The target is an HNH endonuclease, or possibly one domain of it. The site is mostly a surface of strands, rich in aromatic residues and lysines, bordered by a short stretch of helix and a polar loop.

Target sequence: MVDKRKLNEKKFKNWEEFEWGRRYWYEVEGKLGWKARYVKEVDINENTLRFYQEIYDNDGRQIEVHHKYPIDEGHIRLKDKT

The starting binder is an antibody Fv: VH: QVQLVESGGGLIQPGGSLRLSCAVSGFNFENAEMTWVRQAPGKGLEWVSVIILDLFEFYADSVVGRFTISRDNSKNTLYLQMNSLRAEDTAVYYCASNDPGYFGHYFLDYWGQGTLVTVSS VL: DIQMTQSPSTLSASVGDRVTITCRASQSITSYLAWYQQKPGKAPKLLIYDASTLQSGVPSRFSGSGSGTEFTLTISSLQPDDFATYYCQQYYSSPPLTFGQGTKVDIK

A model of the two together, with the target as the first chain:
Amino acid sequence: MVDKRKLNEKKFKNWEEFEWGRRYWYEVEGKLGWKARYVKEVDINENTLRFYQEIYDNDGRQIEVHHKYPIDEGHIRLKDKT
Amino acid sequence: QVQLVESGGGLIQPGGSLRLSCAVSGFNFENAEMTWVRQAPGKGLEWVSVIILDLFEFYADSVVGRFTISRDNSKNTLYLQMNSLRAEDTAVYYCASNDPGYFGHYFLDYWGQGTLVTVSS
Amino acid sequence: DIQMTQSPSTLSASVGDRVTITCRASQSITSYLAWYQQKPGKAPKLLIYDASTLQSGVPSRFSGSGSGTEFTLTISSLQPDDFATYYCQQYYSSPPLTFGQGTKVDIK
């Protein structure tokens, strides 16, 4: 078996460790100054728990999240604060 | 100026294997979400697989465990490895893509012209 | 999975007719809907995204409307180039991408 941890580190380039496992992320700058963050969370055995996309506007505020694995819940717009 | 060109289709017997390629030019392939869509003769469009950047792959239930999507960013090429082929896999296979830089949008701006896979005894 | 159902499956129309095609989603997809045109032997071509936004280079006789579960593609005055099969596609919950079964527009 190929080392799943080294593969995730190469592909995502960013990670943080927790007691339950790791969170990997990769950021892509889009048009109009937007940013997407692709996040993969794994358990201590490197099994995939979640994969989701976060979208940030050009002020750095998170404006959307789209959970894709294990269950795609559709696009979720985050509530504006007044 | 965007061009997607599929190749590798042909006639194969049931249980056989085939590898499709899609050569891409005219946009930033590395940041693209690349998709395979197939169309059986006289039928509608069926999503097959997507690779999200080089981070995560999803498959239709009808192909999971048999097909593998992959990419080579140094060659600007998308692949579909098809194993354990069945008659029901007979279709024109299209590669398709969204426009890189628009996130969360899985509508398909760009399409190749397709490559025919025929699975028949 | 979200299922997409188009109606009608086939229609016959004459040049100059107003043509309306309906797409219904099995659950709300808000406005995450695209329309494609496909001619025999050719790849699909994107016409409309976000339910109502025309793709660049698409003639203004095409329009889209709807939100939630019911969507409409309209061709205000059918031209010879418009005889084709049309597909809707949701991208609210994707992957998987799901397409309608298609609507064939034939010459009367």

Binder residues are marked VH or VL, all others belong to the target, and numbering is sequential along each chain. All structures and binding effects here come from computation, not measurement. Each step is compared with the reference, the best design so far.

## Step 1: VH 33 and 103

Would VH E33→R + VH F103→L outcompete the reference? Plausibly not; they are predicted to be evenly matched. Arginine loses the hydrogen bond to Y38. In CDR-H3, leucine keeps much of the phenylalanine's packing, including A36 and I55, and trades V28 and E29 for W34.

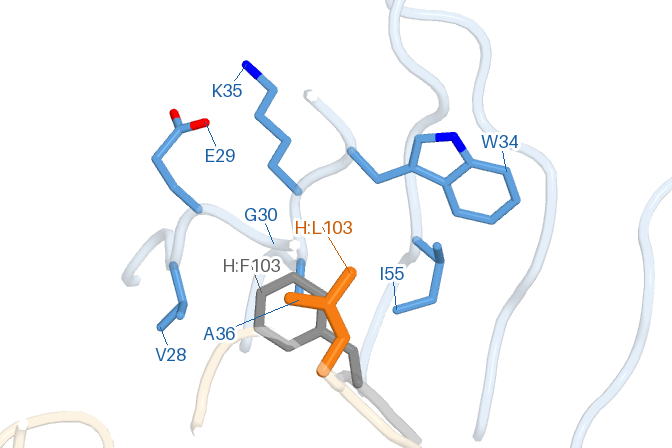
VH F103→L near V28, W34 and I55, with the old side chain gray, the new one orange and target residues blue. Throughout, dashed lines are the polar contacts of just the one model drawn; the text counts only contacts that most of the models share.

## Step 2: VH 55

What does VH L55→R do to affinity? It sharply reduces predicted affinity. This CDR-H2 leucine nestles among K11, F12, Y26, Y38 and F51, a largely aromatic pocket that probably suits a long, charged side chain poorly. The arginine cannot be placed reliably.

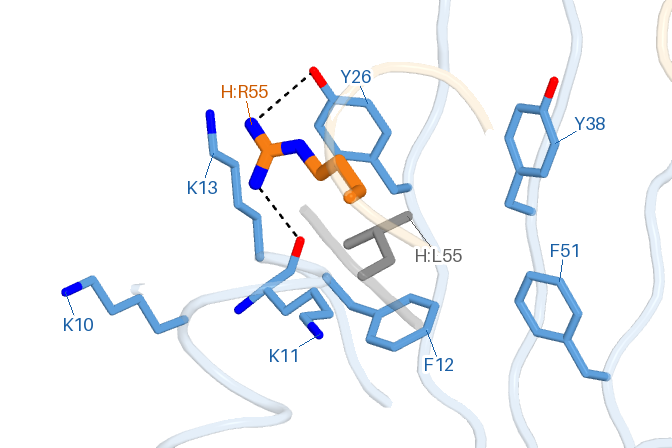
VH L55→R with F12, Y26, Y38 and F51.

## Step 3: VH 54 and 104

Is binding gained or reduced with VH D54→N + VH G104→M? Neither; modelled binding is about the same. VH 54 only grazes K11 either way. Methionine rests against E64, replacing glycine's backbone hydrogen bond to H75 in what may be an even trade.

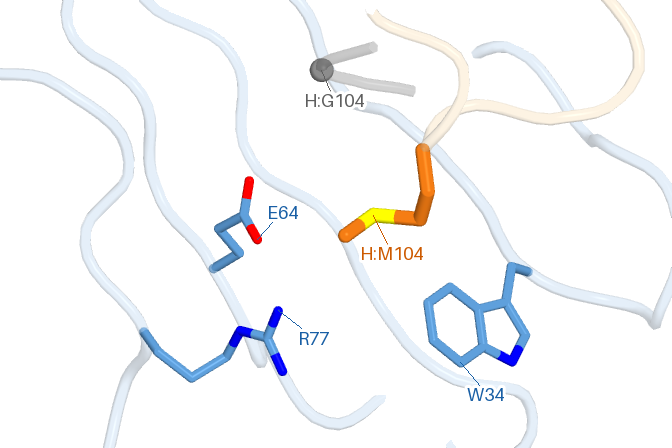
VH G104→M near W34, E64 and R77, with the old binder laid onto the new pose.

## Step 4: VH 55

Does VH L55→D disrupt association with the target? Yes, severely, according to the prediction. Aspartate has no dependable modelled position where leucine fills the aromatic pocket. Since both charges fail, the likely requirement is hydrophobic bulk.

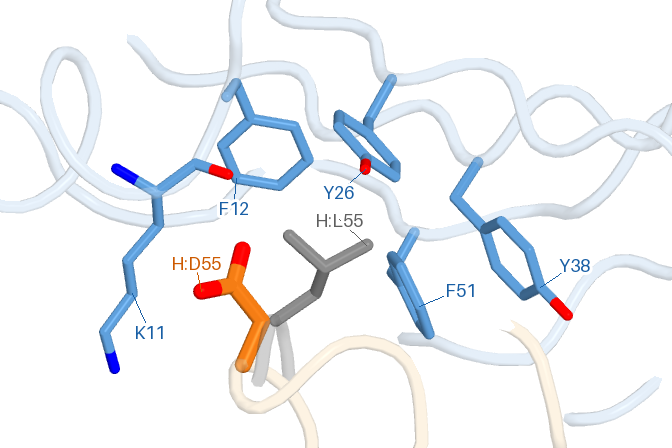
VH L55→D with F12, Y26, Y38 and F51.

## Step 5: VH 106

What follows for target engagement from VH Y106→D? Stronger engagement is predicted, and this becomes the reference. Tyrosine's hydrogen bond to K68 gives way to one from aspartate to H75. Elsewhere, VH F103 gains packing against W34 and VL Y32 bonds to E64. A smaller side chain may help the neighbouring loops settle.

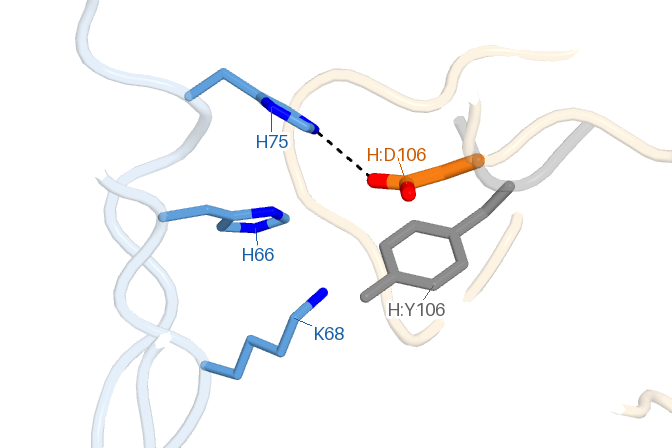
VH Y106→D beside H66, K68 and H75.

## Step 6: VH 104

Would VH G104→N beat the reference for the target? Probably not; they compute as about equal. Glycine makes only glancing contacts, whereas asparagine lies against I55 and hydrogen-bonds to E64. Losing the bond between VH E33 and Y38 may offset this.

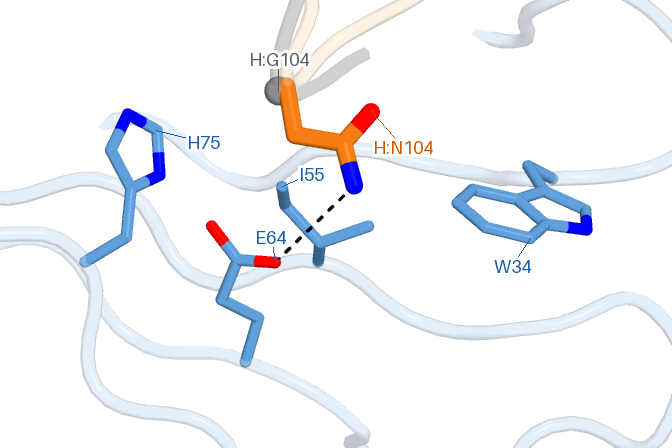
VH G104→N near I55, E64 and H75.

## Step 7: VH 102

How does VH Y102→G affect affinity? It lowers it, in the model. The CDR-H3 tyrosine lies against K31, while glycine makes no lasting contact. The cost may come from a more flexible loop as well as from the missing packing.

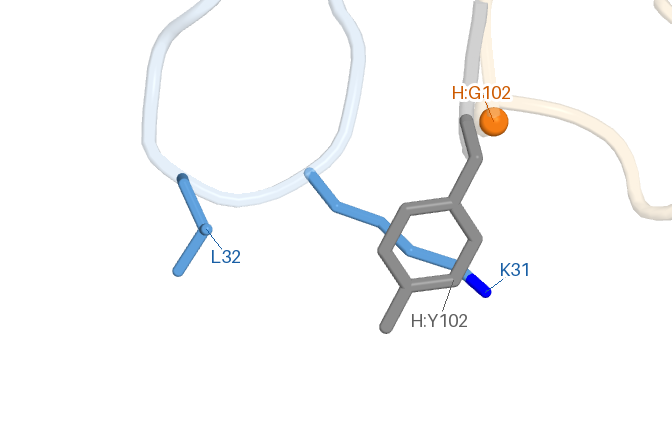
VH Y102→G beside K31 and L32.

## Step 8: VL 93

Does binding rise or fall with VL S93→E? Neither; it is predicted to hold steady. This CDR-L3 serine hydrogen-bonds to D72, and glutamate instead brings a like charge against that residue. A new salt bridge from VH D106 to K68 may compensate.

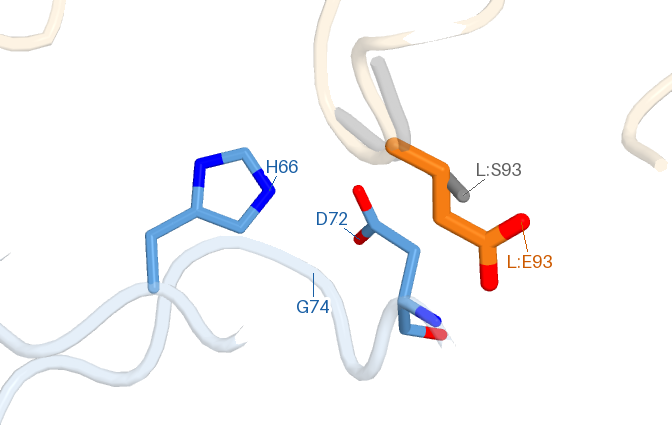
VL S93→E near H66, D72 and G74.

## Step 9: VH 33 and VL 92

Does VH E33→L + VL Y92→P disrupt association? Yes, computed association weakens. Leucine loses the hydrogen bond to Y38, and proline loses both the G74 packing and the backbone bond with H75. Proline's rigid backbone, lacking an amide hydrogen, is a plausible cause, but the swaps are not tested separately.

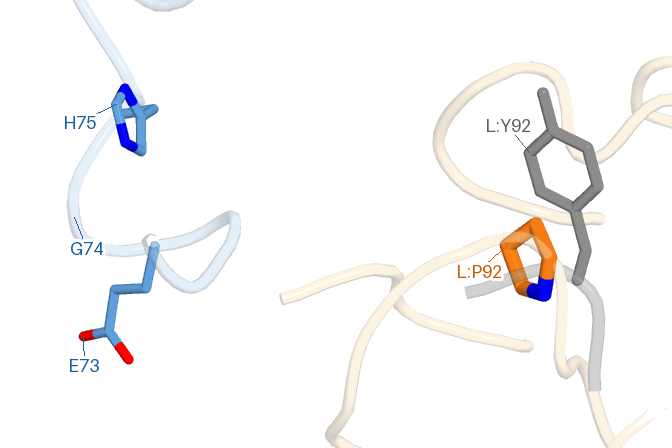
VL Y92→P beside E73, G74 and H75.

## Step 10: VH 106 and VL 93

What should VH D106→G + VL S93→Y mean for engagement? Little change is predicted. Glycine gives up the hydrogen bond to H75, while tyrosine exchanges serine's bond to D72 for packing along D72, E73 and G74. A loss and a gain may be cancelling.

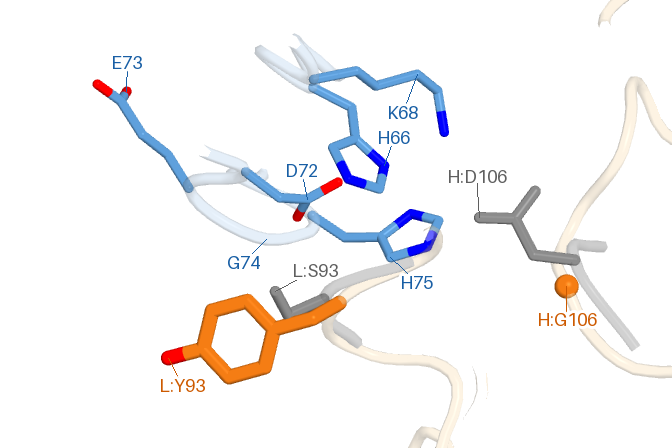
VL S93→Y and VH D106→G with K68 and the stretch from D72 to H75.

## Step 11: VL 92

Would VL Y92→F outcompete the reference? Plausibly not; the model finds them comparable. Phenylalanine preserves the G74 packing and the backbone bond with H75, so the tyrosine hydroxyl appears dispensable.

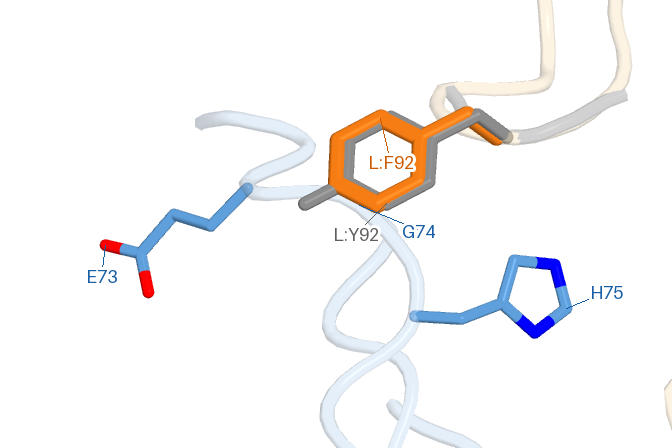
VL Y92→F beside G74 and H75.

## Step 12: VL 92

What does VL Y92→K do to affinity? It leaves predicted affinity about where it is. Lysine loses the G74 packing but keeps the backbone pairing with H75 and adds a hydrogen bond to that residue's backbone. The main chain seems to matter more here than the ring.

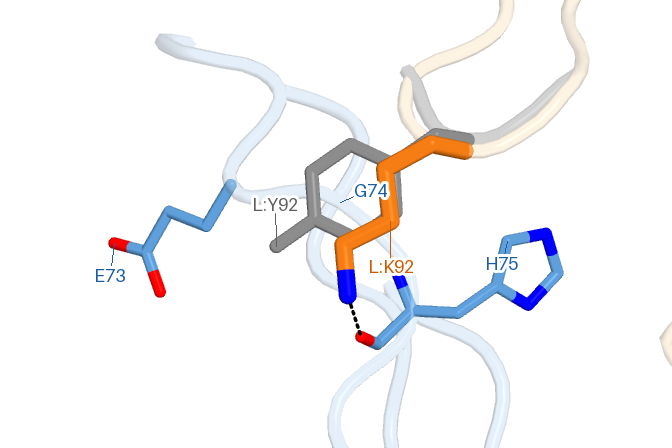
VL Y92→K beside G74 and H75.

## Step 13: VH 102 and VL 94

Is binding gained or reduced with VH Y102→M + VL S94→Y? Neither, by the computation. Methionine takes over the packing against K31. The new tyrosine keeps the backbone bond to D72 and leans on H66 instead of bonding to it, so both positions stay engaged.

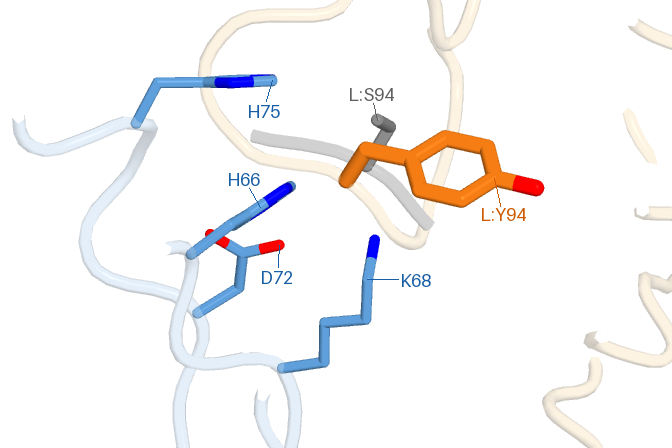
VL S94→Y near H66, K68 and D72.

## Step 14: VH 54 and 102

Does VH D54→S + VH Y102→H disrupt association? Yes, the predicted loss is large. Serine removes the salt bridge that VH D54 makes with K11 in this reference. Histidine fails to stay against K31, and the backbone bond from VH G101 to K31 also disappears. Loosening two lysine contacts together may explain the drop, but neither swap can be blamed alone.

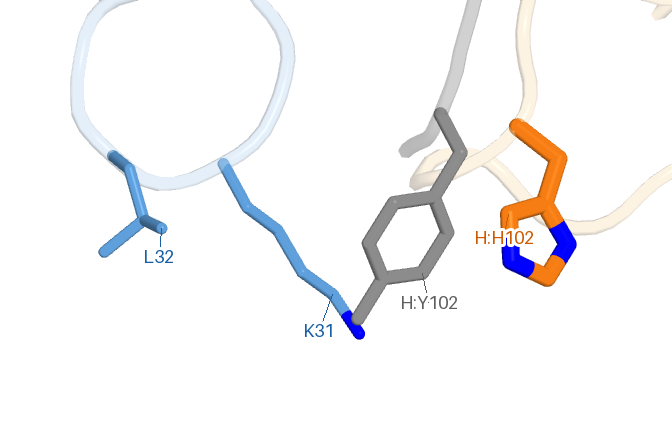
VH Y102→H beside K31 and L32.

## Step 15: VH 30 and VL 93

What is the consequence of VH E30→K + VL S93→Y for engagement? It is expected to strengthen, and both swaps enter the reference. In CDR-H1, glutamate only brushes Y26, and lysine finds no stable partner. Tyrosine again replaces the D72 hydrogen bond with packing from D72 to G74. That broader contact may help, as may the altered charge, but their shares are unknown.

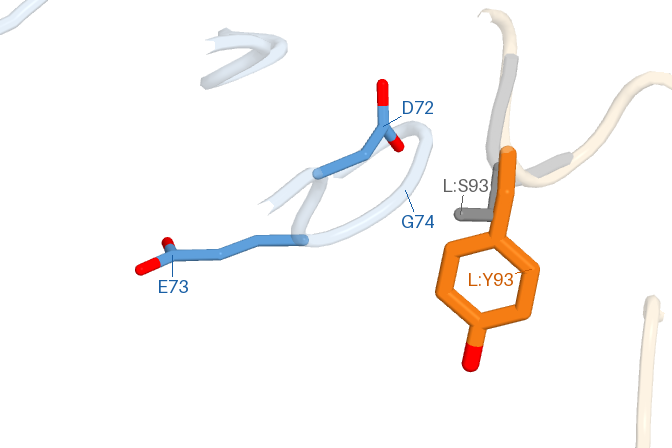
VL S93→Y along D72, E73 and G74.

## Step 16: VL 95

Would VL P95→T outcompete the reference? Yes, it is predicted to, and it is carried forward. Proline scarcely reaches K68 and D72, whereas threonine hydrogen-bonds to D72 through both backbone and side chain. Its amide and hydroxyl offer the carboxylate donors that proline lacks, which probably explains the gain.

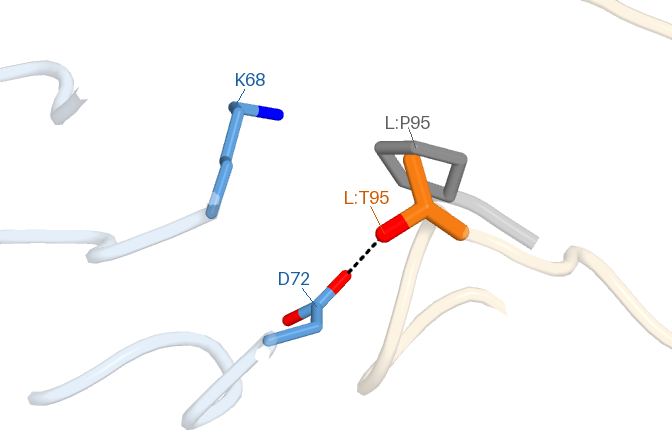
VL P95→T beside K68 and D72.

## Step 17: VH 102 and VL 32

How does affinity respond to VH Y102→L + VL Y32→W? Modelled affinity hardly moves. Leucine maintains the packing against K31. In CDR-L1, tryptophan still meets H75 and lies against R77, perhaps making up for tyrosine's lost hydrogen bond to that arginine.

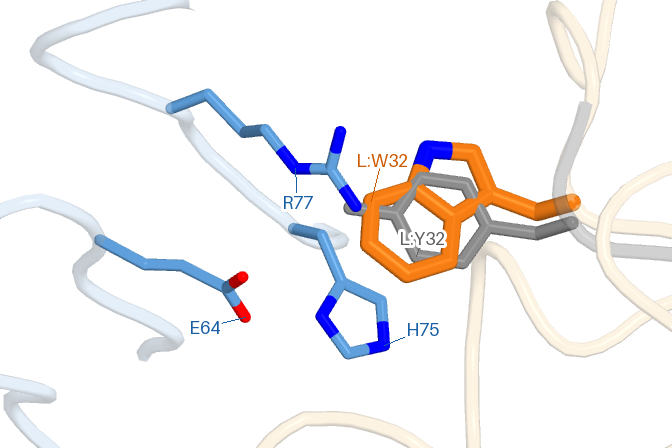
VL Y32→W near E64, H75 and R77.

## Step 18: VH 102 and VL 92

Does binding rise or fall with VH Y102→N + VL Y92→I? Neither; it is predicted to stay about level. Asparagine lets go of K31, and isoleucine loses the packing against G74 and H75 while keeping the backbone bond. The contacts do not explain why these losses cost so little.

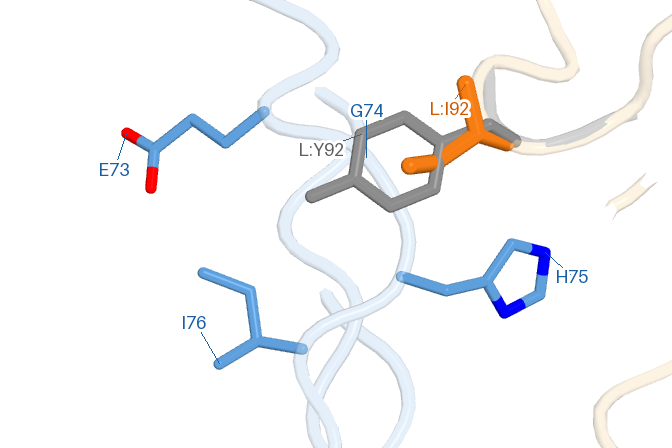
VL Y92→I beside G74, H75 and I76.

## The resulting design

The best design carries VH E30→K + VH Y106→D + VL S93→Y + VL P95→T. It is predicted to bind far better than the start, and its interface is modelled with confidence.

Final sequence: VH: QVQLVESGGGLIQPGGSLRLSCAVSGFNFKNAEMTWVRQAPGKGLEWVSVIILDLFEFYADSVVGRFTISRDNSKNTLYLQMNSLRAEDTAVYYCASNDPGYFGHDFLDYWGQGTLVTVSS VL: DIQMTQSPSTLSASVGDRVTITCRASQSITSYLAWYQQKPGKAPKLLIYDASTLQSGVPSRFSGSGSGTEFTLTISSLQPDDFATYYCQQYYYSTPLTFGQGTKVDIK

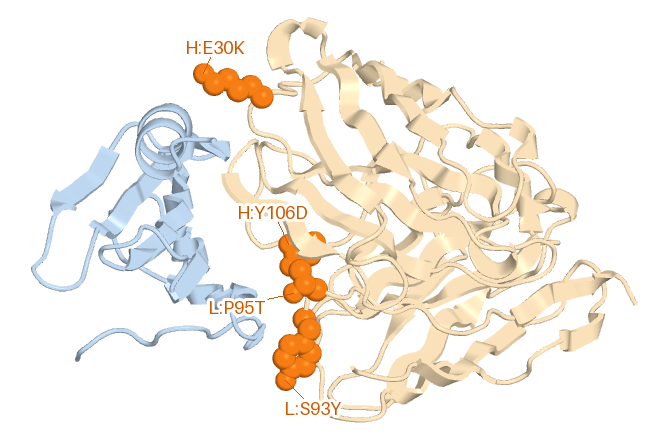
The final complex, with the target pale blue, the binder pale orange and the changed side chains as orange spheres.

## What this target wants

The predictions favor a hydrophobic CDR-H2 against the strands, above all VH L55 in the pocket lined by F12, Y26, Y38 and F51. VH I52, L53, F56 and F58 extend that packing, though none is varied here. In CDR-H3, they favor aspartate over tyrosine at VH 106, near H75, while VH F103 supplies broad nonpolar contact. Tyrosine, methionine or leucine at VH 102 can cover K31, although the asparagine variant suggests this contact is not always needed.

Along the target loop from D72 to H75, the predictions favor a CDR-L3 rich in hydrogen bonds: threonine at VL 95 for D72, and a VL 92 backbone paired with H75, with varied side chains accepted. Tyrosine at VL 93 is favored in combination with lysine at VH 30.

They argue against a charge at VH 55, glycine at VH 102, and the pairs VH D54→S + VH Y102→H and VH E33→L + VL Y92→P.